The target was a phosphoesterase from Bacillota, possibly a single domain of the protein. Its site combined an exposed strand, loops bearing charged and hydrophobic side chains, and a helix with aromatic residues.

Target sequence: MRIGITGDTHGSAQAIRRILQQTPPIELWLHTGDYAADANRLHDATGIKTVRVRGNCDLLDDGSKFDEYLEIEGYKIWLTHGHRYIERNVQADLGYWAKQLGQDIVVFGHTHVPMAEYYAETLLVNPGSPSRPRGGSEPCFAVLTLQAGQTPQVEFFKV

Starting minibinder, 94 residues: MRVRRRSPPGDQPRYLRHLVKVFVRELGGVTPSQIRRYARAAVKEMVDEGYTPREALRIARRLRRLAAGYPKVARHAEDAIREARRLIRRERRQ

Co-folded model of the target and the binder:
Amino acid sequence: MRIGITGDTHGSAQAIRRILQQTPPIELWLHTGDYAADANRLHDATGIKTVRVRGNCDLLDDGSKFDEYLEIEGYKIWLTHGHRYIERNVQADLGYWAKQLGQDIVVFGHTHVPMAEYYAETLLVNPGSPSRPRGGSEPCFAVLTLQAGQTPQVEFFKV
Amino acid sequence: MRVRRRSPPGDQPRYLRHLVKVFVRELGGVTPSQIRRYARAAVKEMVDEGYTPREALRIARRLRRLAAGYPKVARHAEDAIREARRLIRRERRQ
């Protein structure tokens, strides 16, 4: 299953259009928030199922949750912006809460910096930002490929 | 293709103490009516995640106890208690 991941899009319709020009075939979109409402552009343009969460800029968006929990190909996925959990160390803080919540994969945002790495048994995935990259990163998004019994694969796509 | 939701295991005391810190940050700039709206949404999310209204009430009461010294977090917890009680009464009528 191919899963498109973006977030920290901050109201940029152009960033969404660039993602859709660069993306391989996608079966599901995940949006990490900031702004959660930008996920509507992904759905409206593609008809593809889209799951989103609230970021720190989305406090009063009562159409979205702060955390979503998915099970895909046997993997337990925690979709969160991350801002509620990150205090001192991104990997350690998210890895701690992923263990407490029984999750295999954390899909998060907030930092605007792409990440695909393990903390213990937990895969941490941040798509970066397609409109407001930080830390010297390029504008990008991610594709997560999941298949039962196979190691998760993460690819980044420049926009 | 199948996407599933499931109930999170997130009612542990350590998680609730963490949420007090989160709410201190988040509620600092909001009005009482916004706090009520936020609390109603939070209870709805718990029920959607598979908590019963009675479990949501228990959790909101724990949050209220931990919110001593934080007036906006205490208001949030009180509004969540009221909403959970409303849902309990609605279930009794059904």

Every effect on binding described here was calculated, as was every structure, and none was measured. Each candidate was made from and compared with the parent, the best design up to that point, and its mutations were carried forward only if it replaced that parent.

Mutating histidine 18 to lysine was predicted to make the binder bind far worse. In the binder's first helix, His18 had hydrogen-bonded to the backbone of target Arg84 and rested against target Tyr85 and Trp97. The lysine variant could not be placed reliably, perhaps because a flexible, charged chain could not stand in for a compact ring.

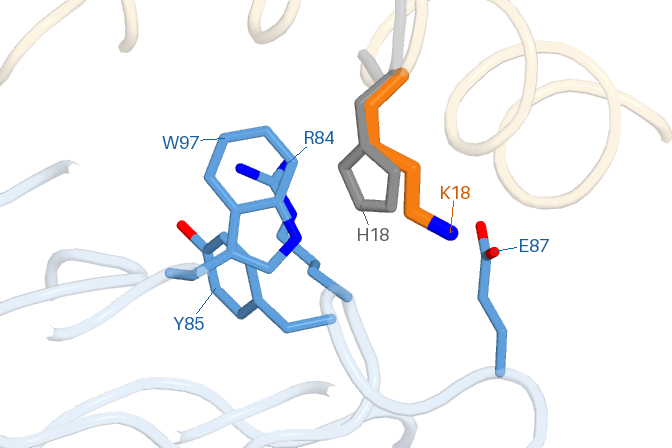
Histidine 18 to lysine, overlaid on the parent's pose, with the old side chain gray, the new one orange and target Arg84, Tyr85, Glu87 and Trp97 blue. Here and below, any dashes link polar atoms that lie close in one sampled model; a bond that most other predictions lack is treated as absent in the text.

With valine 3 to asparagine and glutamate 26 to glycine, predicted binding weakened greatly relative to the parent. Val3 had packed against target Leu28 and Leu70, while Glu26 had touched target Leu59 and formed a salt bridge with Arg84. Neither replacement held a contact and the pose changed, so either loss could have been responsible.

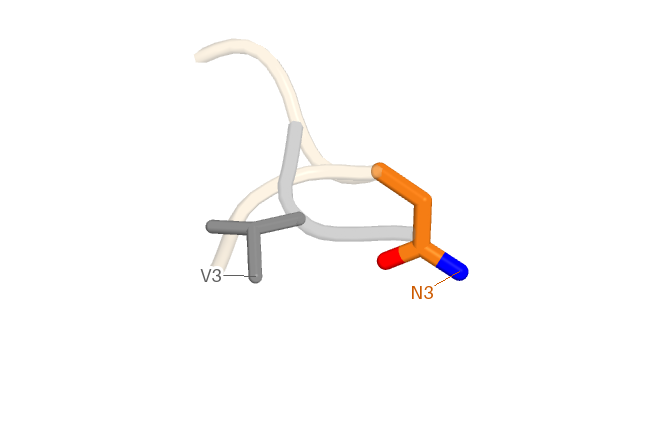
Valine 3 to asparagine, with the parent overlaid on the new pose.

Under tyrosine 15 to phenylalanine and arginine 37 to valine, the modelled interface became far weaker, with no dependable placement. The binder gave up Tyr15's hydrogen bond to target Tyr85, along with Arg37's salt bridge to target Asp62 and hydrogen bond to the Leu60 backbone. The two costs could not be separated.

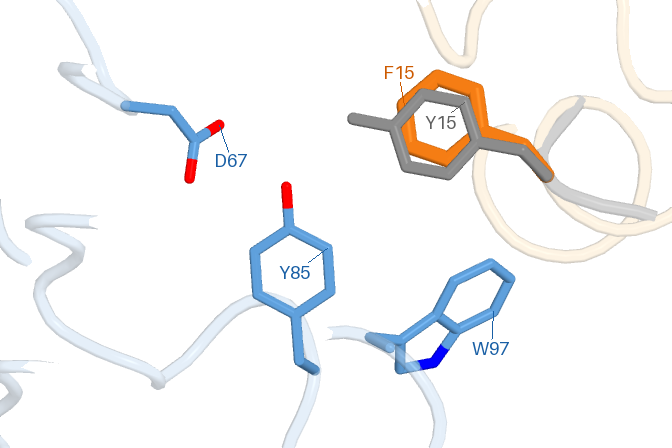
Tyrosine 15 to phenylalanine on the parent's pose, near target Asp67, Tyr85 and Trp97.

Changing histidine 18 to aspartate made computed binding far worse and left the binder's position uncertain. Aspartate, like lysine, lacks a ring to lay against target Tyr85 and Trp97, which suggested that histidine's shape and hydrogen bonding mattered more than either charge.

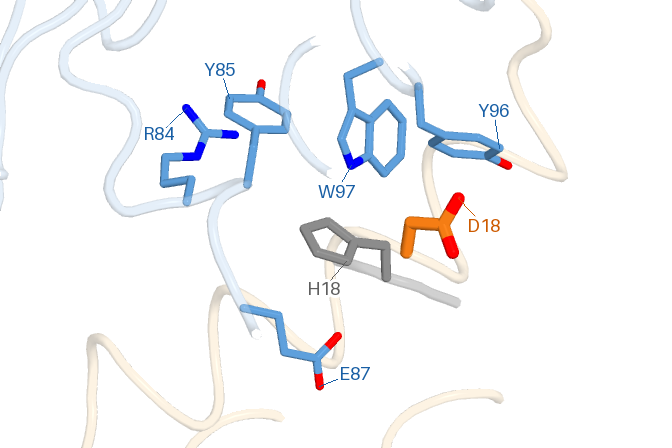
Histidine 18 to aspartate among target Arg84, Tyr85, Glu87, Tyr96 and Trp97.

For glycine 10 to leucine, predicted binding improved, and this candidate became the parent. Neither residue at this binder loop position touched the target consistently, and binder Pro8 lost its contact with target Tyr69. The contacts did not explain the gain, though leucine may have restricted a flexible loop.

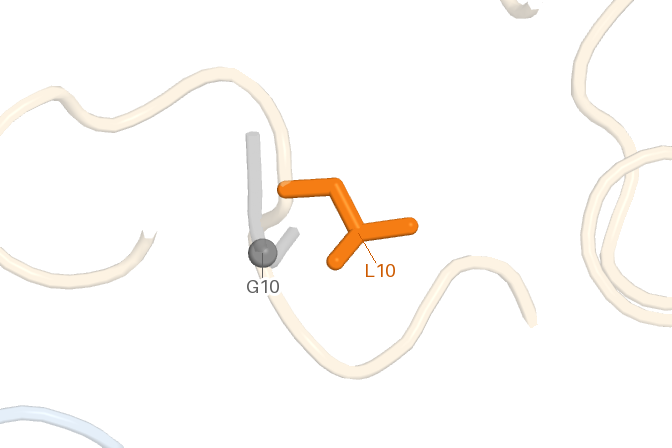
Glycine 10 to leucine, with the earlier binder overlaid on the new pose.

Under alanine 41 to asparagine, the computed interface was about as strong as before. Ala41, in the binder's second helix, had only grazed target Asp62, whereas asparagine hydrogen-bonded to it. The new bond may merely have repaid the cost of shedding water.

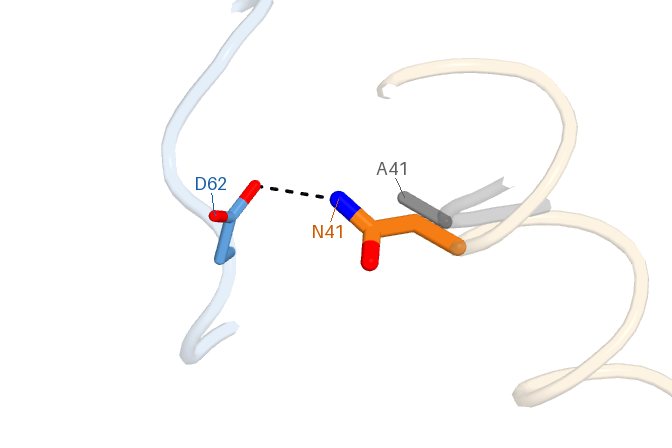
Alanine 41 to asparagine beside target Asp62.

Mutating valine 30 to methionine made little difference to expected binding. From a binder loop, valine had just reached target Leu59, and the longer methionine lay against both Leu59 and Leu60. The hydrophobic match looked reasonable, but added contact alone did not bring a gain.

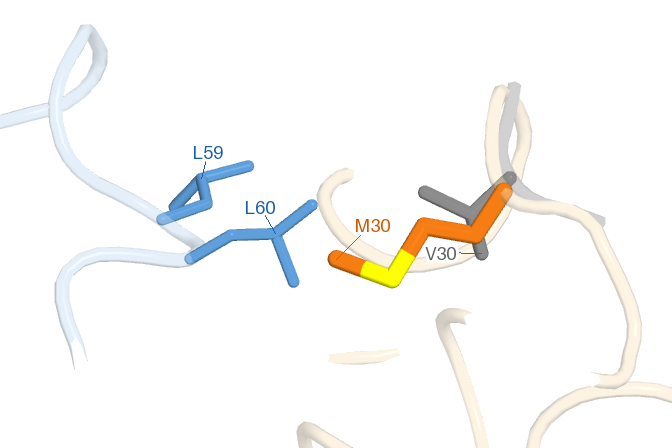
Valine 30 to methionine beside target Leu59 and Leu60.

With serine 7 to arginine, predicted binding was essentially unchanged from the parent. Ser7 had rested on target Tyr69, while arginine found no lasting partner. Binder Val3 gained packing as binder Met1 and Gln34 lost some, shifts that may have balanced out.

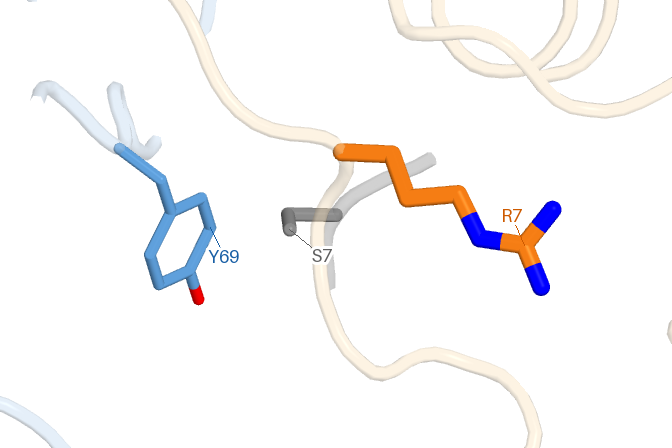
Serine 7 to arginine near target Tyr69.

Under valine 3 to isoleucine and tyrosine 15 to leucine, the modelled interface became neither clearly stronger nor weaker. Val3 only brushed the target's strand in this parent, whereas Ile3 packed against target Leu28, Lys49, Leu70 and Ile72 and made a backbone hydrogen bond with Glu71. Leu15 kept contact with target Trp97 but lost Tyr85, so a gain and a loss may have cancelled.

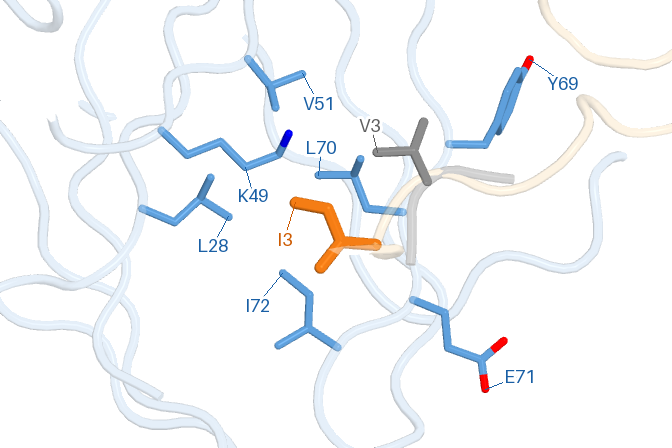
Valine 3 to isoleucine among target residues including Leu28, Lys49, Leu70, Glu71 and Ile72.

Changing glutamate 26 to aspartate and tyrosine 38 to valine was predicted to make the binder bind far worse. The shorter Asp26 lost the salt bridge to target Arg84. Val38 still met target Leu59 but lost the packing on Phe66 and the hydrogen bond to Arg84. Reach toward that arginine probably mattered, although neither mutation was tested alone.

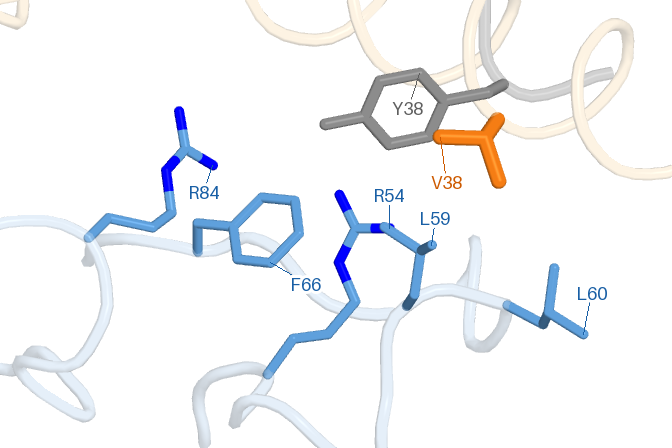
Tyrosine 38 to valine with target Arg54, Leu59, Leu60, Phe66 and Arg84.

For valine 30 to phenylalanine with glutamate 49 to asparagine, computed binding improved on the parent, and both mutations were carried forward. Phe30 covered target Leu59 and Leu60, while Asn49 replaced a salt bridge to target Lys65 with a hydrogen bond. Binder Glu45 also gained hydrogen bonds to the backbone of target Phe66 and Asp67. Neither mutation could take sole credit, especially as methionine had reached the same leucines without benefit.

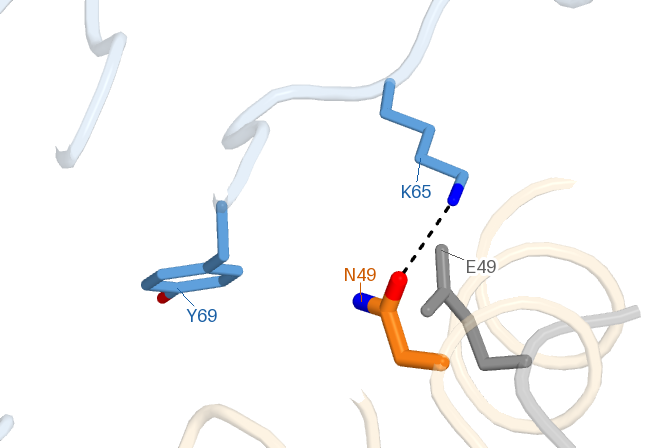
Glutamate 49 to asparagine near target Lys65 and Tyr69.

Under glutamine 34 to asparagine, the predicted strength of the interface stayed about level. Both amides lay against target Leu60 from the binder's second helix, so this contact apparently tolerated a shorter side chain.

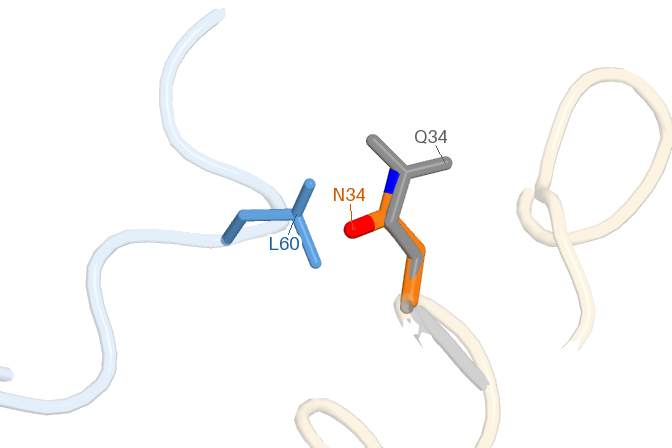
Glutamine 34 to asparagine beside target Leu60.

Mutating histidine 18 to aspartate and asparagine 49 to aspartate made modelled binding far worse. Asp49 restored a salt bridge to target Lys65, but Asp18 lost histidine's contacts and brought negative charge close to target Glu87. Position 18 was the likelier cause, since that mutation had already done badly alone.

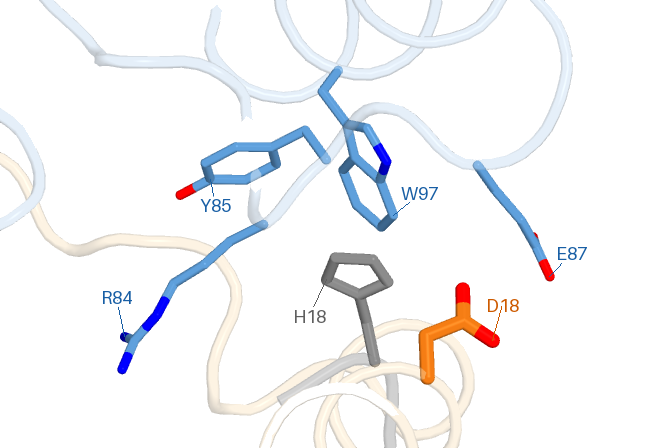
Histidine 18 to aspartate with target Arg84, Tyr85, Glu87 and Trp97.

With arginine 4 to valine, predicted binding weakened relative to the parent. Arg4 had only skimmed target Tyr69, and valine held no contact, so the local change explained little. The effect may have been indirect, as binder Arg14 lost its hydrogen bond to target Tyr96, and binder Tyr15 and His18 each lost an interaction with target Tyr85.

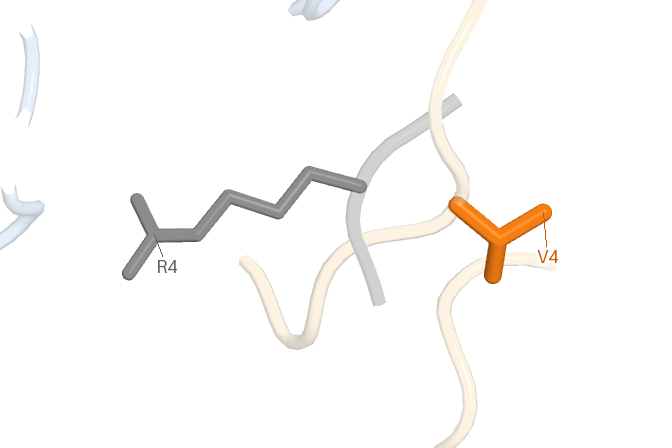
Arginine 4 to valine, with the parent overlaid on the new pose.

Under glutamate 45 to asparagine and aspartate 48 to arginine, the computed interface became weaker. Both acids, in the binder's second helix, had lain against target Lys65, and Glu45 had bonded to the backbone of target Phe66 and Asp67. Neither replacement stayed in contact. Lost reach and a more positive surface facing the lysine were both plausible causes.

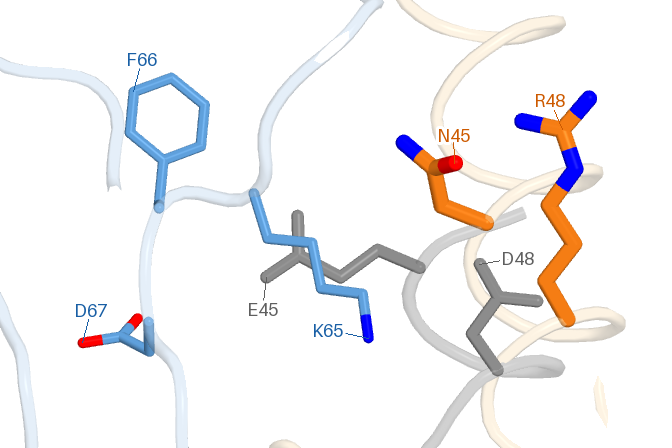
Glutamate 45 to asparagine and aspartate 48 to arginine near target Lys65, Phe66 and Asp67.

Changing tyrosine 15 to leucine and aspartate 79 to glutamate left expected binding much the same. Leu15 again kept target Trp97 and gave up Tyr85, while position 79, in the binder's fourth helix, made no lasting contact either way. The tyrosine hydroxyl thus seemed dispensable, casting suspicion on the loss of binder Arg37 in the earlier pairing with Phe15.

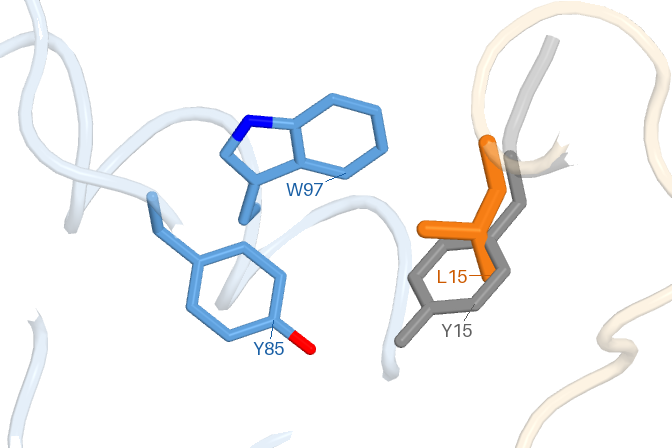
Tyrosine 15 to leucine beside target Tyr85 and Trp97.

For aspartate 48 to tyrosine, predicted binding fell far below the parent's. Tyrosine still touched target Lys65, but offered no complementary charge. Elsewhere, binder Arg4 gained contacts, while binder Pro9 and His18 lost their packing on target Leu101 and Trp97, respectively. The bulky ring may have shifted the binder, though the local contact did not explain so large a drop.

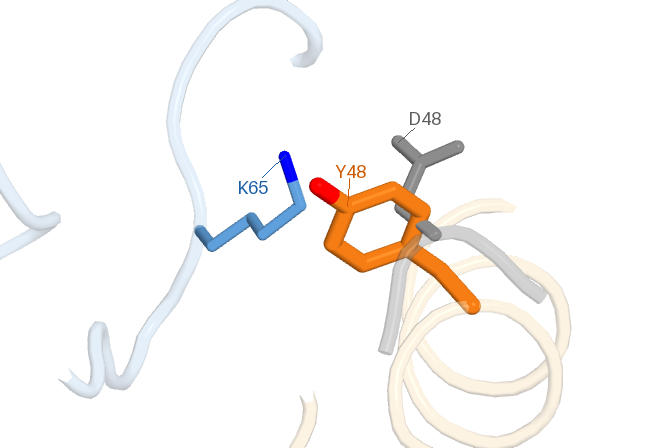
Aspartate 48 to tyrosine beside target Lys65.

Under arginine 6 to isoleucine, the modelled interface became stronger, and the mutation was kept. Arg6 had no stable partner in this parent. Ile6 packed against target Tyr69, Leu70 and Lys76 and formed a backbone hydrogen bond with Tyr69, while binder Arg4 gained one with target Glu71. Isoleucine's branching favors an extended backbone, which probably helped this segment pair with the target's strand.

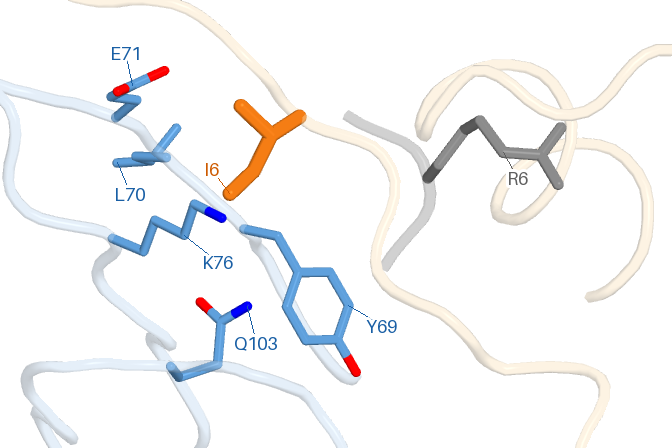
Arginine 6 to isoleucine, with the earlier binder overlaid on the new pose, near target Tyr69, Leu70, Glu71, Lys76 and Gln103.

That candidate was the best overall and was predicted to bind far better than the start. It carried arginine 6 to isoleucine, glycine 10 to leucine, valine 30 to phenylalanine and glutamate 49 to asparagine.

Final sequence: MRVRRISPPLDQPRYLRHLVKVFVRELGGFTPSQIRRYARAAVKEMVDNGYTPREALRIARRLRRLAAGYPKVARHAEDAIREARRLIRRERRQ

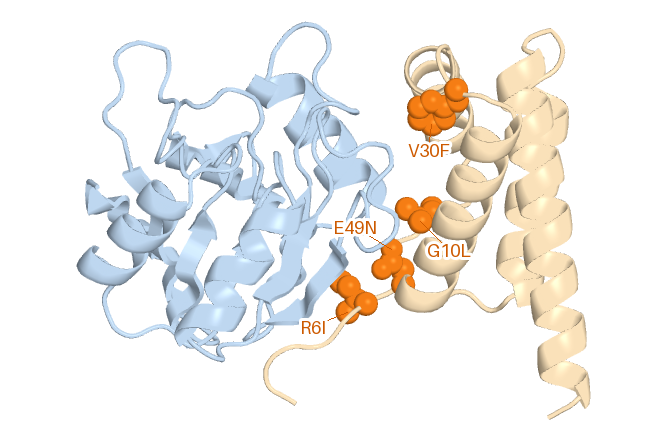
The final complex, with the target pale blue, the binder pale orange and side chains that differ from the start as orange spheres.

Overall, the predictions favored a binder whose N-terminal segment ran along target Tyr69 to Glu71, with branched hydrophobic residues at binder positions 3 and 6 and arginine rather than valine at 4. Leucine was preferred to glycine at 10, despite making no lasting contact. In the first helix, the clearest preference was for His18, its ring against target Tyr85 and Trp97, while position 15 appeared to accept tyrosine or leucine.

On the less certain evidence of paired mutations, the predictions also favored binder Glu26 and Tyr38 reaching target Arg84, binder Arg37 opposite target Asp62, binder Phe30 over target Leu59 and Leu60, and binder Glu45 and Asn49 around target Lys65. They argued against lysine or aspartate at binder position 18, against shortening the side chains that held target Arg84, and against replacing binder Asp48 with a bulky residue.